The target is a NERD domain-containing protein from a candidate bacterial phylum: MTQELLQVSDIKFKFVNVSEVMEAELKKVVDHQIANKGQTILRKIYSKNIDAKVIIDYTIIKNKSGLYEADFIFTYNGERFVVENHKGFKVASDLVTHAFDKWKRKVLGFWGFLSK

The starting design is a 66-residue minibinder with three helices: SLSEEEFEEMLEAVDDFTLSDLRQMRRLVIRRMGPEFFRGVRTEDELRRAIKRAVRRYYREEQAAQ

Backbone model:
Amino acid sequence: MTQELLQVSDIKFKFVNVSEVMEAELKKVVDHQIANKGQTILRKIYSKNIDAKVIIDYTIIKNKSGLYEADFIFTYNGERFVVENHKGFKVASDLVTHAFDKWKRKVLGFWGFLSK
Amino acid sequence: SLSEEEFEEMLEAVDDFTLSDLRQMRRLVIRRMGPEFFRGVRTEDELRRAIKRAVRRYYREEQAAQ
């Protein structure tokens, strides 16, 4: 039996000054995070509203110093939450891991007050 | 439903909220529970505490509805 994975409605990436190879690698890291830590998050969201529209807007920038910065924004039924906006990561995959940790915390904090 | 552990995590998450998050949460609390928790609130610390009171009230209502 294949385990069904919960998915977001859409993920919109924007990469600035990031190589094509790194873009592909980061998308794989995000897919991995969704399949693991993201499942706990999505179970909470969809238990509140099974039909929720969940969108991730993820902007990743390699700055002039060679460090990675990002904005991670999640939208729940049109309500926009800024999850993470940061800076100074030498290893791009650590940026993604950090963002998903913050996403979990944010969802928990707003949980009872997300609209149905 | 919200478990006791999840409730405690919810309160802890509010401690990590930025001022922008607190303002967003205030709007959501007002929409769901009305504005009373925020009467007389003037500072970021007062706002955070008011939100925590609202979260605790929410949890008590969830428990009573069981």
């Amino acid at each position: 039996m294949t385990q069904e994975l919960l998915q977001v409605s859409d993920i919109k990436f924007k990469f600035v000054n990031v190589s094509e190879v790194m873009e592909a690698e980061l998308k794989k890291v995000v897919d991995h995070q969704i399949a693991n830590k993201g499942q706990t998050i999505l179970r909470k969201i969809y238990s509140k509203n099974i039909d929720a529209k969940v969108i991730i807007d993820y902007t990743i920038i390699k700055n002039k110093s060679g460090l990675y910065e990002a904005d991670f924004i999640f939208t729940y039924n049109g309500e926009r939450f800024v999850v993470e906006n940061h800076k100074g990561f030498k290893v791009a995959s650590d940026l993604v891991t950090h963002a998903f940790d913050k996403w979990k915390r944010k969802v928990l904090g707003f949980w009872g007050f997300l609209s149905k | 439903s919200l478990s006791e552990e999840e409730f405690e995590e919810m309160l802890e998450a509010v401690d990590d909220f930025t001022l922008s998050d607190l303002r967003q949460m205030r709007r959501l609390v007002i929409r769901r529970m009305g504005p009373e928790f925020f009467r007389g609130v003037r500072t970021e610390d007062e706002l955070r505490r008011a939100i925590k009171r609202a979260v605790r009230r929410y949890y008590r209502e969830e428990q009573a509805a069981q």

The site centres on target residues Arg105 to Phe113, the end of a helix and the loop after it, along with a strand bearing Glu79 and Phe81. Its surface mixes hydrophobic and charged side chains. Every structure and binding effect described here is a computational prediction, not a measurement. Each variant is built on the running best, initially the starting design.

## E9V/R27H

Binder Glu9 rests against target Leu108, and binder Arg27 forms a salt bridge with target Glu79. Does E9V/R27H affect binding?

It seems to: predicted binding weakens sharply, and no reliable pose emerges. Histidine is shorter than arginine and mostly neutral, so a lost salt bridge is plausible, though valine may contribute.

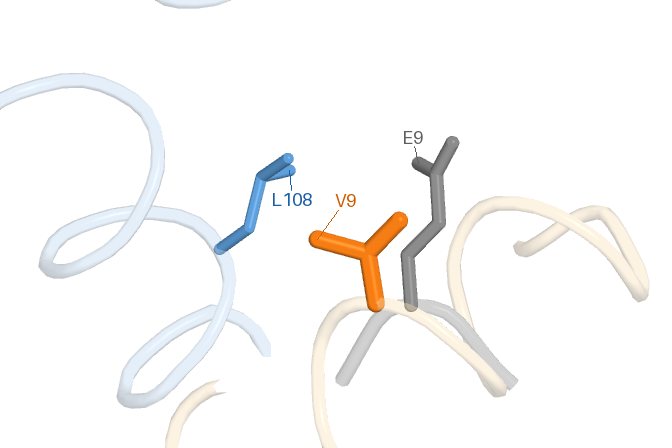
E9V beside target Leu108, with the old side chain grey, the new one orange and the target blue. Each close-up shows one of several predicted models, with close polar atoms joined by dashes; the text follows the consensus of the predictions, so the two can differ.

## S1E/Y58K

Binder Ser1 grazes target Lys44, while Tyr58, in the binder's third helix, lies against target Gly112 and Phe113. Does the S1E/Y58K variant bind less well than the running best?

Yes, far less well in the prediction, which cannot place it with confidence. A charged lysine may be unwelcome beside the target's phenylalanine.

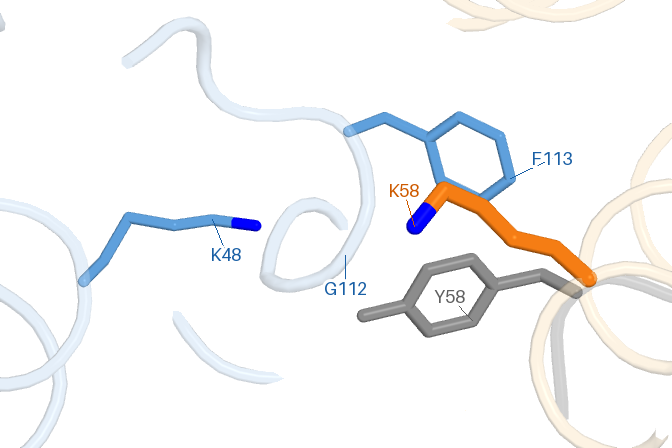
Y58K laid onto the earlier pose, with target Lys48, Gly112 and Phe113.

## L28M/E36G

Leu28, in the binder's second helix, sits against target Phe81 and Phe110; binder loop residue Glu36 has no lasting contact. Is L28M/E36G good or bad for binding?

Neither: predicted binding is about the same, so the running best stays. Met28 keeps both contacts and also reaches target Glu79, Phe113 and Leu114. A flexible hydrophobic side chain seems acceptable here, but touching more residues need not help.

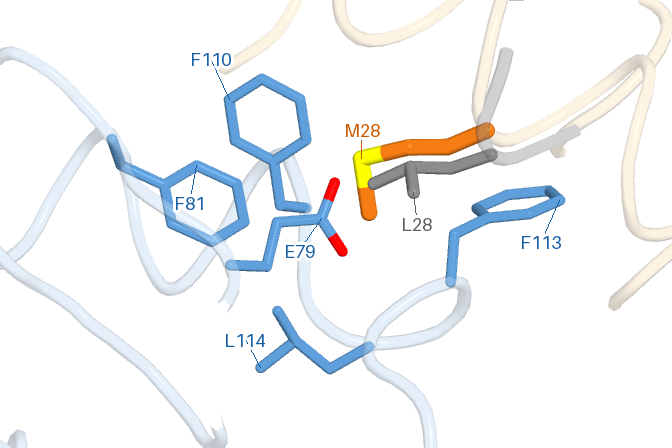
L28M among target Glu79, Phe81, Phe110, Phe113 and Leu114.

## F17W/V29L

Binder Phe17, in a loop, covers target Gly109 and Phe110, and binder Val29 meets target Phe113. Does F17W/V29L favour binding or disfavour it?

It strongly disfavours predicted binding, leaving no dependable pose. Both substitutions add bulk, which a closely fitted hydrophobic interface may have no room for.

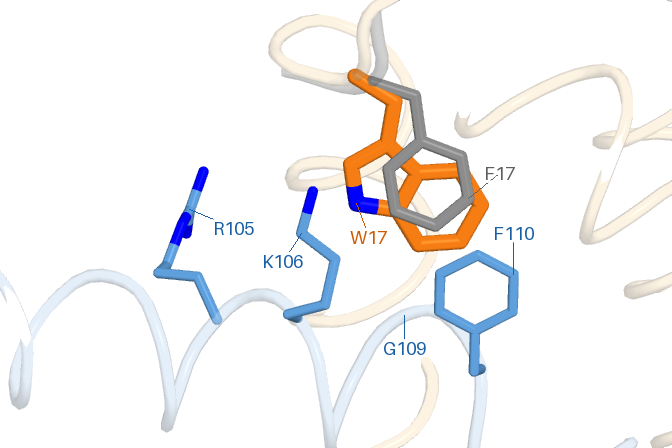
F17W laid onto the earlier pose, with target Arg105, Lys106, Gly109 and Phe110.

## F17Y/V55R

Binder Phe17 lies over target Gly109 and Phe110, while binder Val55 only brushes target Phe113. Does F17Y/V55R make a difference to binding?

Apparently so: modelled binding is much weaker, and the pose is uncertain. The hydroxyl and the arginine would both be costly to bury without polar partners, so either could be responsible.

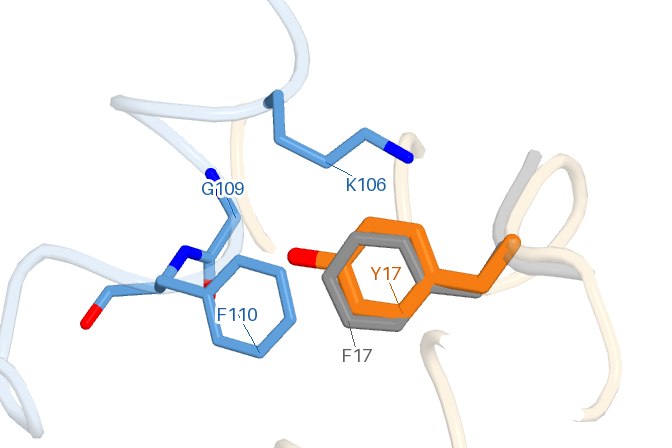
F17Y laid onto the earlier pose, with target Lys106, Gly109 and Phe110.

## E36G/F37L/I51V

Glu36 and Phe37 sit in a binder loop and Ile51 in its third helix, none in steady contact with the target. Does the E36G/F37L/I51V variant bind less well than the running best?

No, it is predicted to bind better, and all three substitutions carry forward. The new residues make no steady contact either. Elsewhere, binder Leu2 loses target Trp111, and binder Met10 loses target Gly109 and Phe113. These contacts do not explain the gain.

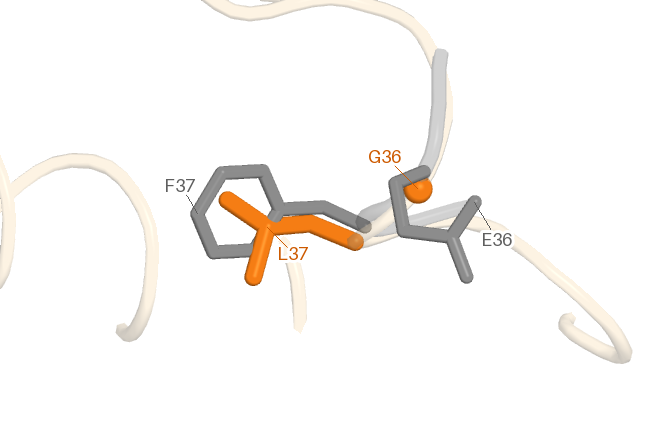
E36G and F37L, with no target residue near enough to draw.

## M10W/D21L/M25E

Binder Met10 now touches target Leu108, binder Asp21 pairs with target Lys106, and binder Met25 nestles against target Phe110 and Phe113. Is M10W/D21L/M25E good or bad for binding?

Very bad, by prediction, with no convincing pose. The variant adds bulk, removes a salt bridge and puts a charge against aromatic rings; any of these might do the damage.

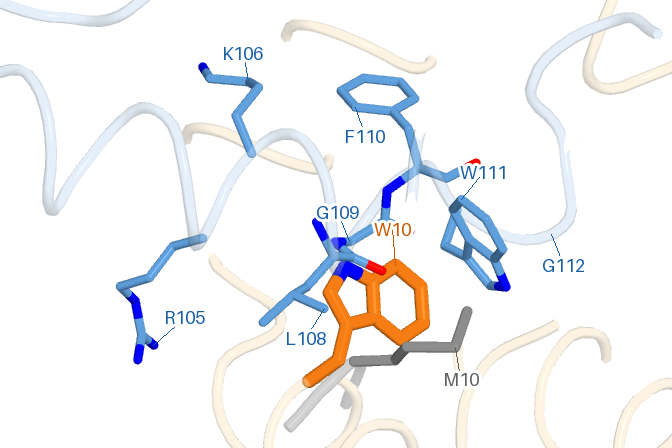
M10W laid onto the earlier pose, with target residues including Leu108, Gly109 and Trp111.

## F7L/Y58A

Phe7, in the binder's first helix, has no persistent target contact, whereas binder Tyr58 leans on target Gly112 and Phe113. Does F7L/Y58A favour binding or disfavour it?

It favours predicted binding, and this variant becomes the running best. Ala58 retains the Phe113 contact, Leu7 makes none, and binder Glu9 eases off target Leu108. The tyrosine ring appears dispensable, although neither substitution can be credited alone.

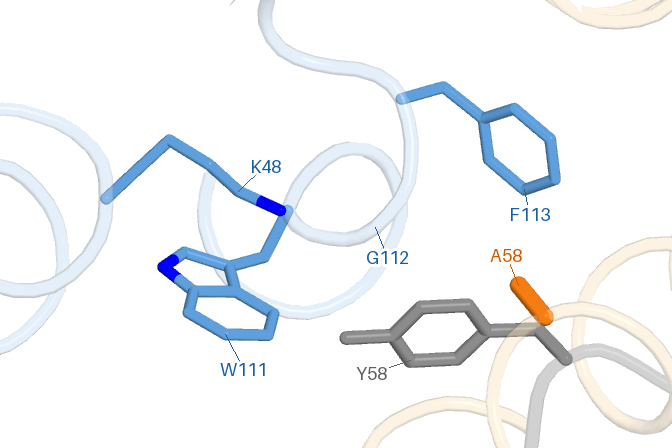
Y58A with target Lys48, Trp111, Gly112 and Phe113.

## A13S/R27Y

Binder Ala13 tucks against target Arg105 and Leu108, and binder Arg27 pairs with target Glu79. Does A13S/R27Y alter binding?

It seems to: computed binding falls steeply, without a trustworthy pose. Tyrosine cannot replace arginine's charge, and serine brings a hydroxyl next to a leucine, so both are suspects.

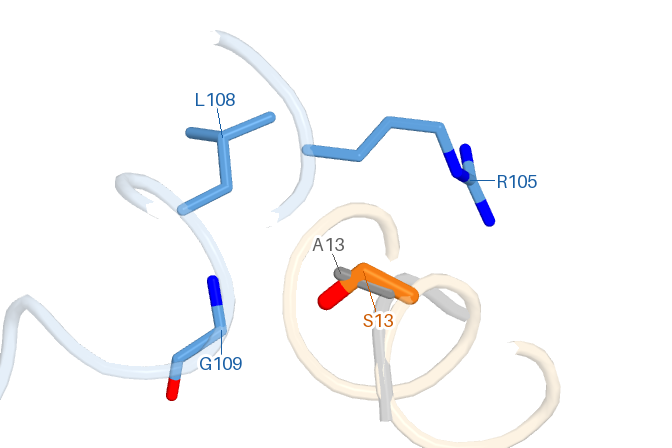
A13S laid onto the earlier pose, with target Arg105, Leu108 and Gly109.

## E9W/M25D/R31Q

Binder Met25 contacts target Phe110 and Phe113. Binder Glu9 just skims target Leu108, as binder Arg31 does target Glu79, Phe113 and Ser115. Does the E9W/M25D/R31Q variant bind less well than the running best?

Yes, it is predicted to bind far less well, and in a different pose. Trp9 meets target Thr40, Arg43, Lys44 and Leu108, Asp25 touches and hydrogen-bonds to target Trp111, and Gln31 has no stable contact. The new contacts probably cannot make up for methionine's hydrophobic packing.

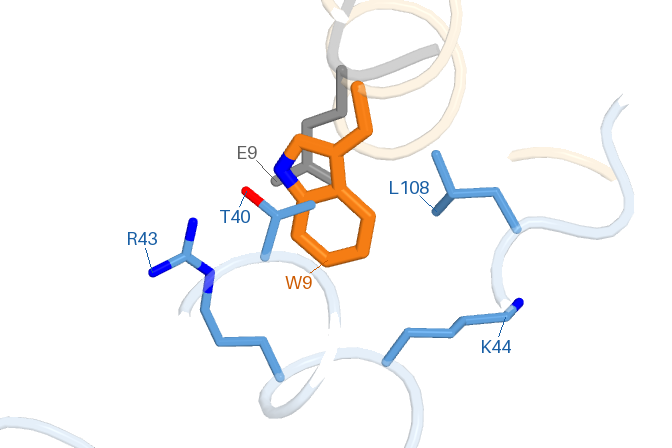
E9W with target Thr40, Arg43, Lys44 and Leu108, the old binder laid onto the new pose.

## D16L/L28F

Binder Asp16 makes a salt bridge with target Arg105, and binder Leu28 fits against target Phe81 and Phe110. Is D16L/L28F good or bad for binding?

Bad: predicted binding is far weaker, with no clear placement. Leucine cannot keep the salt bridge, and a rigid ring at position 28 may crowd a space that accepts flexible methionine.

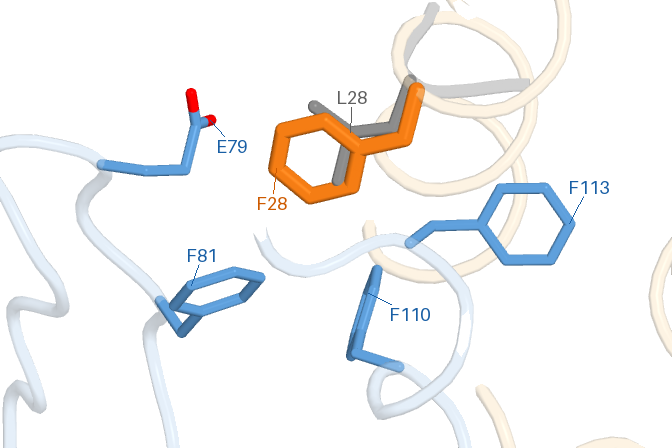
L28F laid onto the earlier pose, with target Glu79, Phe81, Phe110 and Phe113.

## L11F/M25Q/A58Y

Binder Leu11 has no regular target contact. Binder Met25 and Ala58 both touch target Phe113, and Met25 also meets target Phe110. Does L11F/M25Q/A58Y favour binding or disfavour it?

It heavily disfavours modelled binding. Yet Gln25 still touches both rings and hydrogen-bonds to the backbone of target Gly109, Tyr58 regains target Gly112, and binder Glu6 adds packing against target Lys44. Phe11 makes no steady contact. The contacts alone do not explain the loss, though burying a polar amide might.

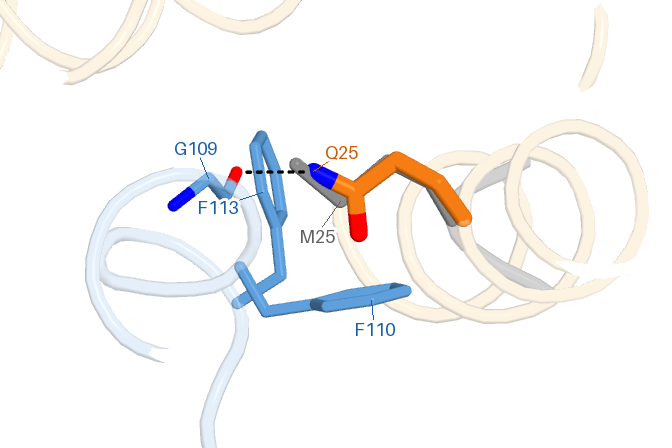
M25Q with target Gly109, Phe110 and Phe113.

## M10Q/M25K

In the running best, Met10 lies against target Leu108 and Trp111, and Met25 against target Phe110 and Phe113. Does M10Q/M25K affect binding?

It appears to: expected binding drops greatly, and the pose is unresolved. Two hydrophobic contacts are handed to polar side chains, which likely prefer water to this surface.

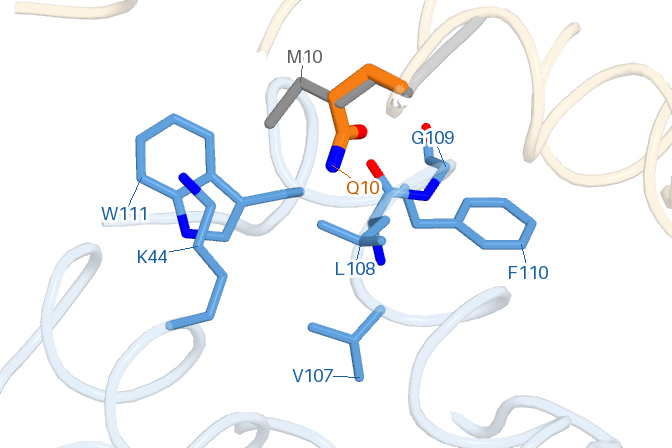
M10Q laid onto the earlier pose, with target residues including Lys44, Leu108 and Trp111.

## E9Q/R27N

Binder Glu9 makes glancing contact with target Leu108, while binder Arg27 bridges to target Glu79. Does the E9Q/R27N variant bind less well than the running best?

Yes, much less well as computed, with no reliable pose. Short, neutral asparagine cannot supply the salt bridge. That again suggests Arg27 matters, though the substitution is not isolated.

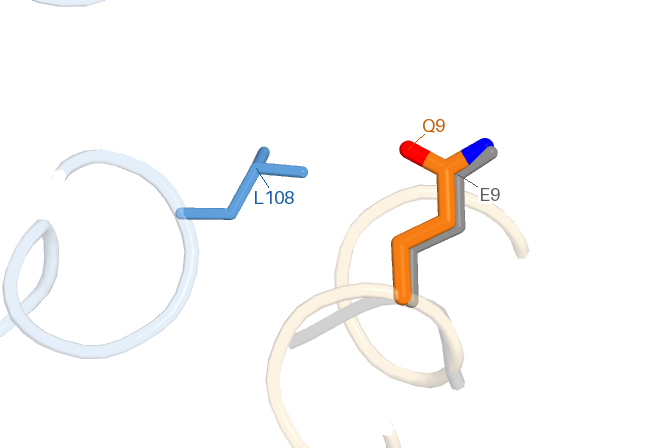
E9Q laid onto the earlier pose, with target Leu108.

## A13F/A64E

Binder Ala13 sits against target Arg105 and Leu108; Ala64, near the binder's end, has no steady contact. Is A13F/A64E good or bad for binding?

Bad: the predicted loss is large and the placement doubtful. A phenyl ring probably overfills the space occupied by alanine's methyl group, though Glu64 cannot be cleared.

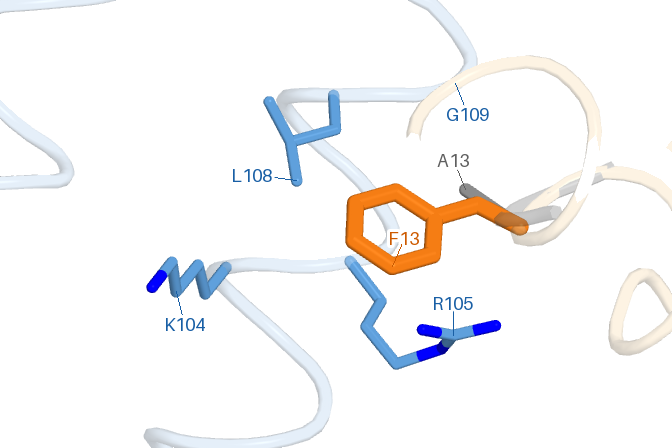
A13F laid onto the earlier pose, with target Lys104, Arg105, Leu108 and Gly109.

## M25N/A58D

Binder Met25 spans target Phe110 and Phe113, and binder Ala58 adjoins the latter. Does M25N/A58D favour binding or disfavour it?

It disfavours predicted binding by a wide margin. Asn25 instead touches target Phe81 and hydrogen-bonds to the backbone of target Val82, while Asp58 holds no contact. Both positions leave Phe113, presumably because polar groups suit its ring poorly.

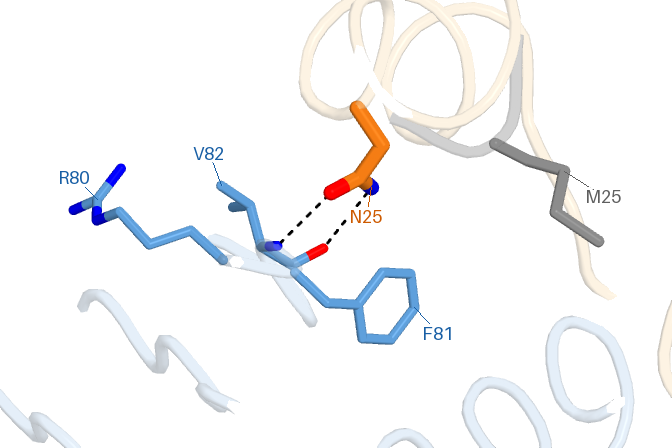
M25N with target Arg80, Phe81 and Val82, the old binder laid onto the new pose.

## R31Y/A54V

Binder Arg31 lightly touches target Glu79, Phe113 and Ser115, and binder Ala54 just reaches Phe113. Does R31Y/A54V change binding?

It seems to: predicted binding weakens. Val54 settles against target Phe113 and binder Arg32 gains a hydrogen bond to that residue's backbone, but Tyr31 has no lasting contact. Losing a positive charge near target Glu79 may outweigh the additions.

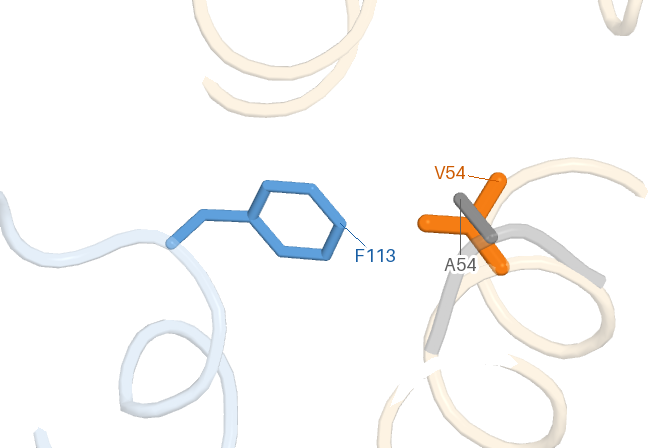
A54V beside target Phe113.

## What this target wants

The best design carries F7L/E36G/F37L/I51V/Y58A and is predicted to bind far better than the start, with a confidently modelled interface: SLSEEELEEMLEAVDDFTLSDLRQMRRLVIRRMGPGLFRGVRTEDELRRAVKRAVRRAYREEQAAQ

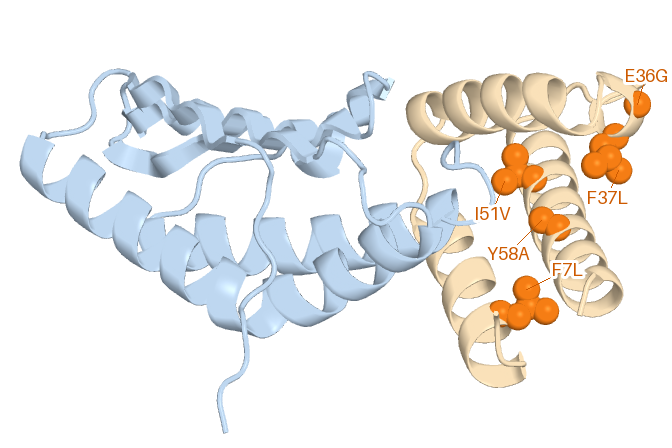
The final complex, with the target pale blue, the binder pale orange and side chains that differ from the start as orange spheres.

The predictions favour a hydrophobic centre. Binder Phe17, Met25 and Leu28 cover target Phe110, with Leu28 also on target Phe81. Binder Met25, Val29, Met33 and Ala58 surround target Phe113, while binder Met10 and a small Ala13 meet target Leu108.

Around that centre, they favour complementary charges: binder Glu6, Asp16, Asp21 and Arg27 pair with target Lys44, Arg105, Lys106 and Glu79, respectively. Binder Gln24 and Arg32 add hydrogen bonds to the target's backbone.

Because substitutions come in groups, lessons about single positions remain inferences. Both predicted gains involve smaller side chains, mostly outside the interface. At the interface itself, the predictions favour keeping the salt bridges, avoiding extra bulk at binder positions 13 and 17 or a ring at 28, and keeping charge away from 58 and polar side chains away from 25.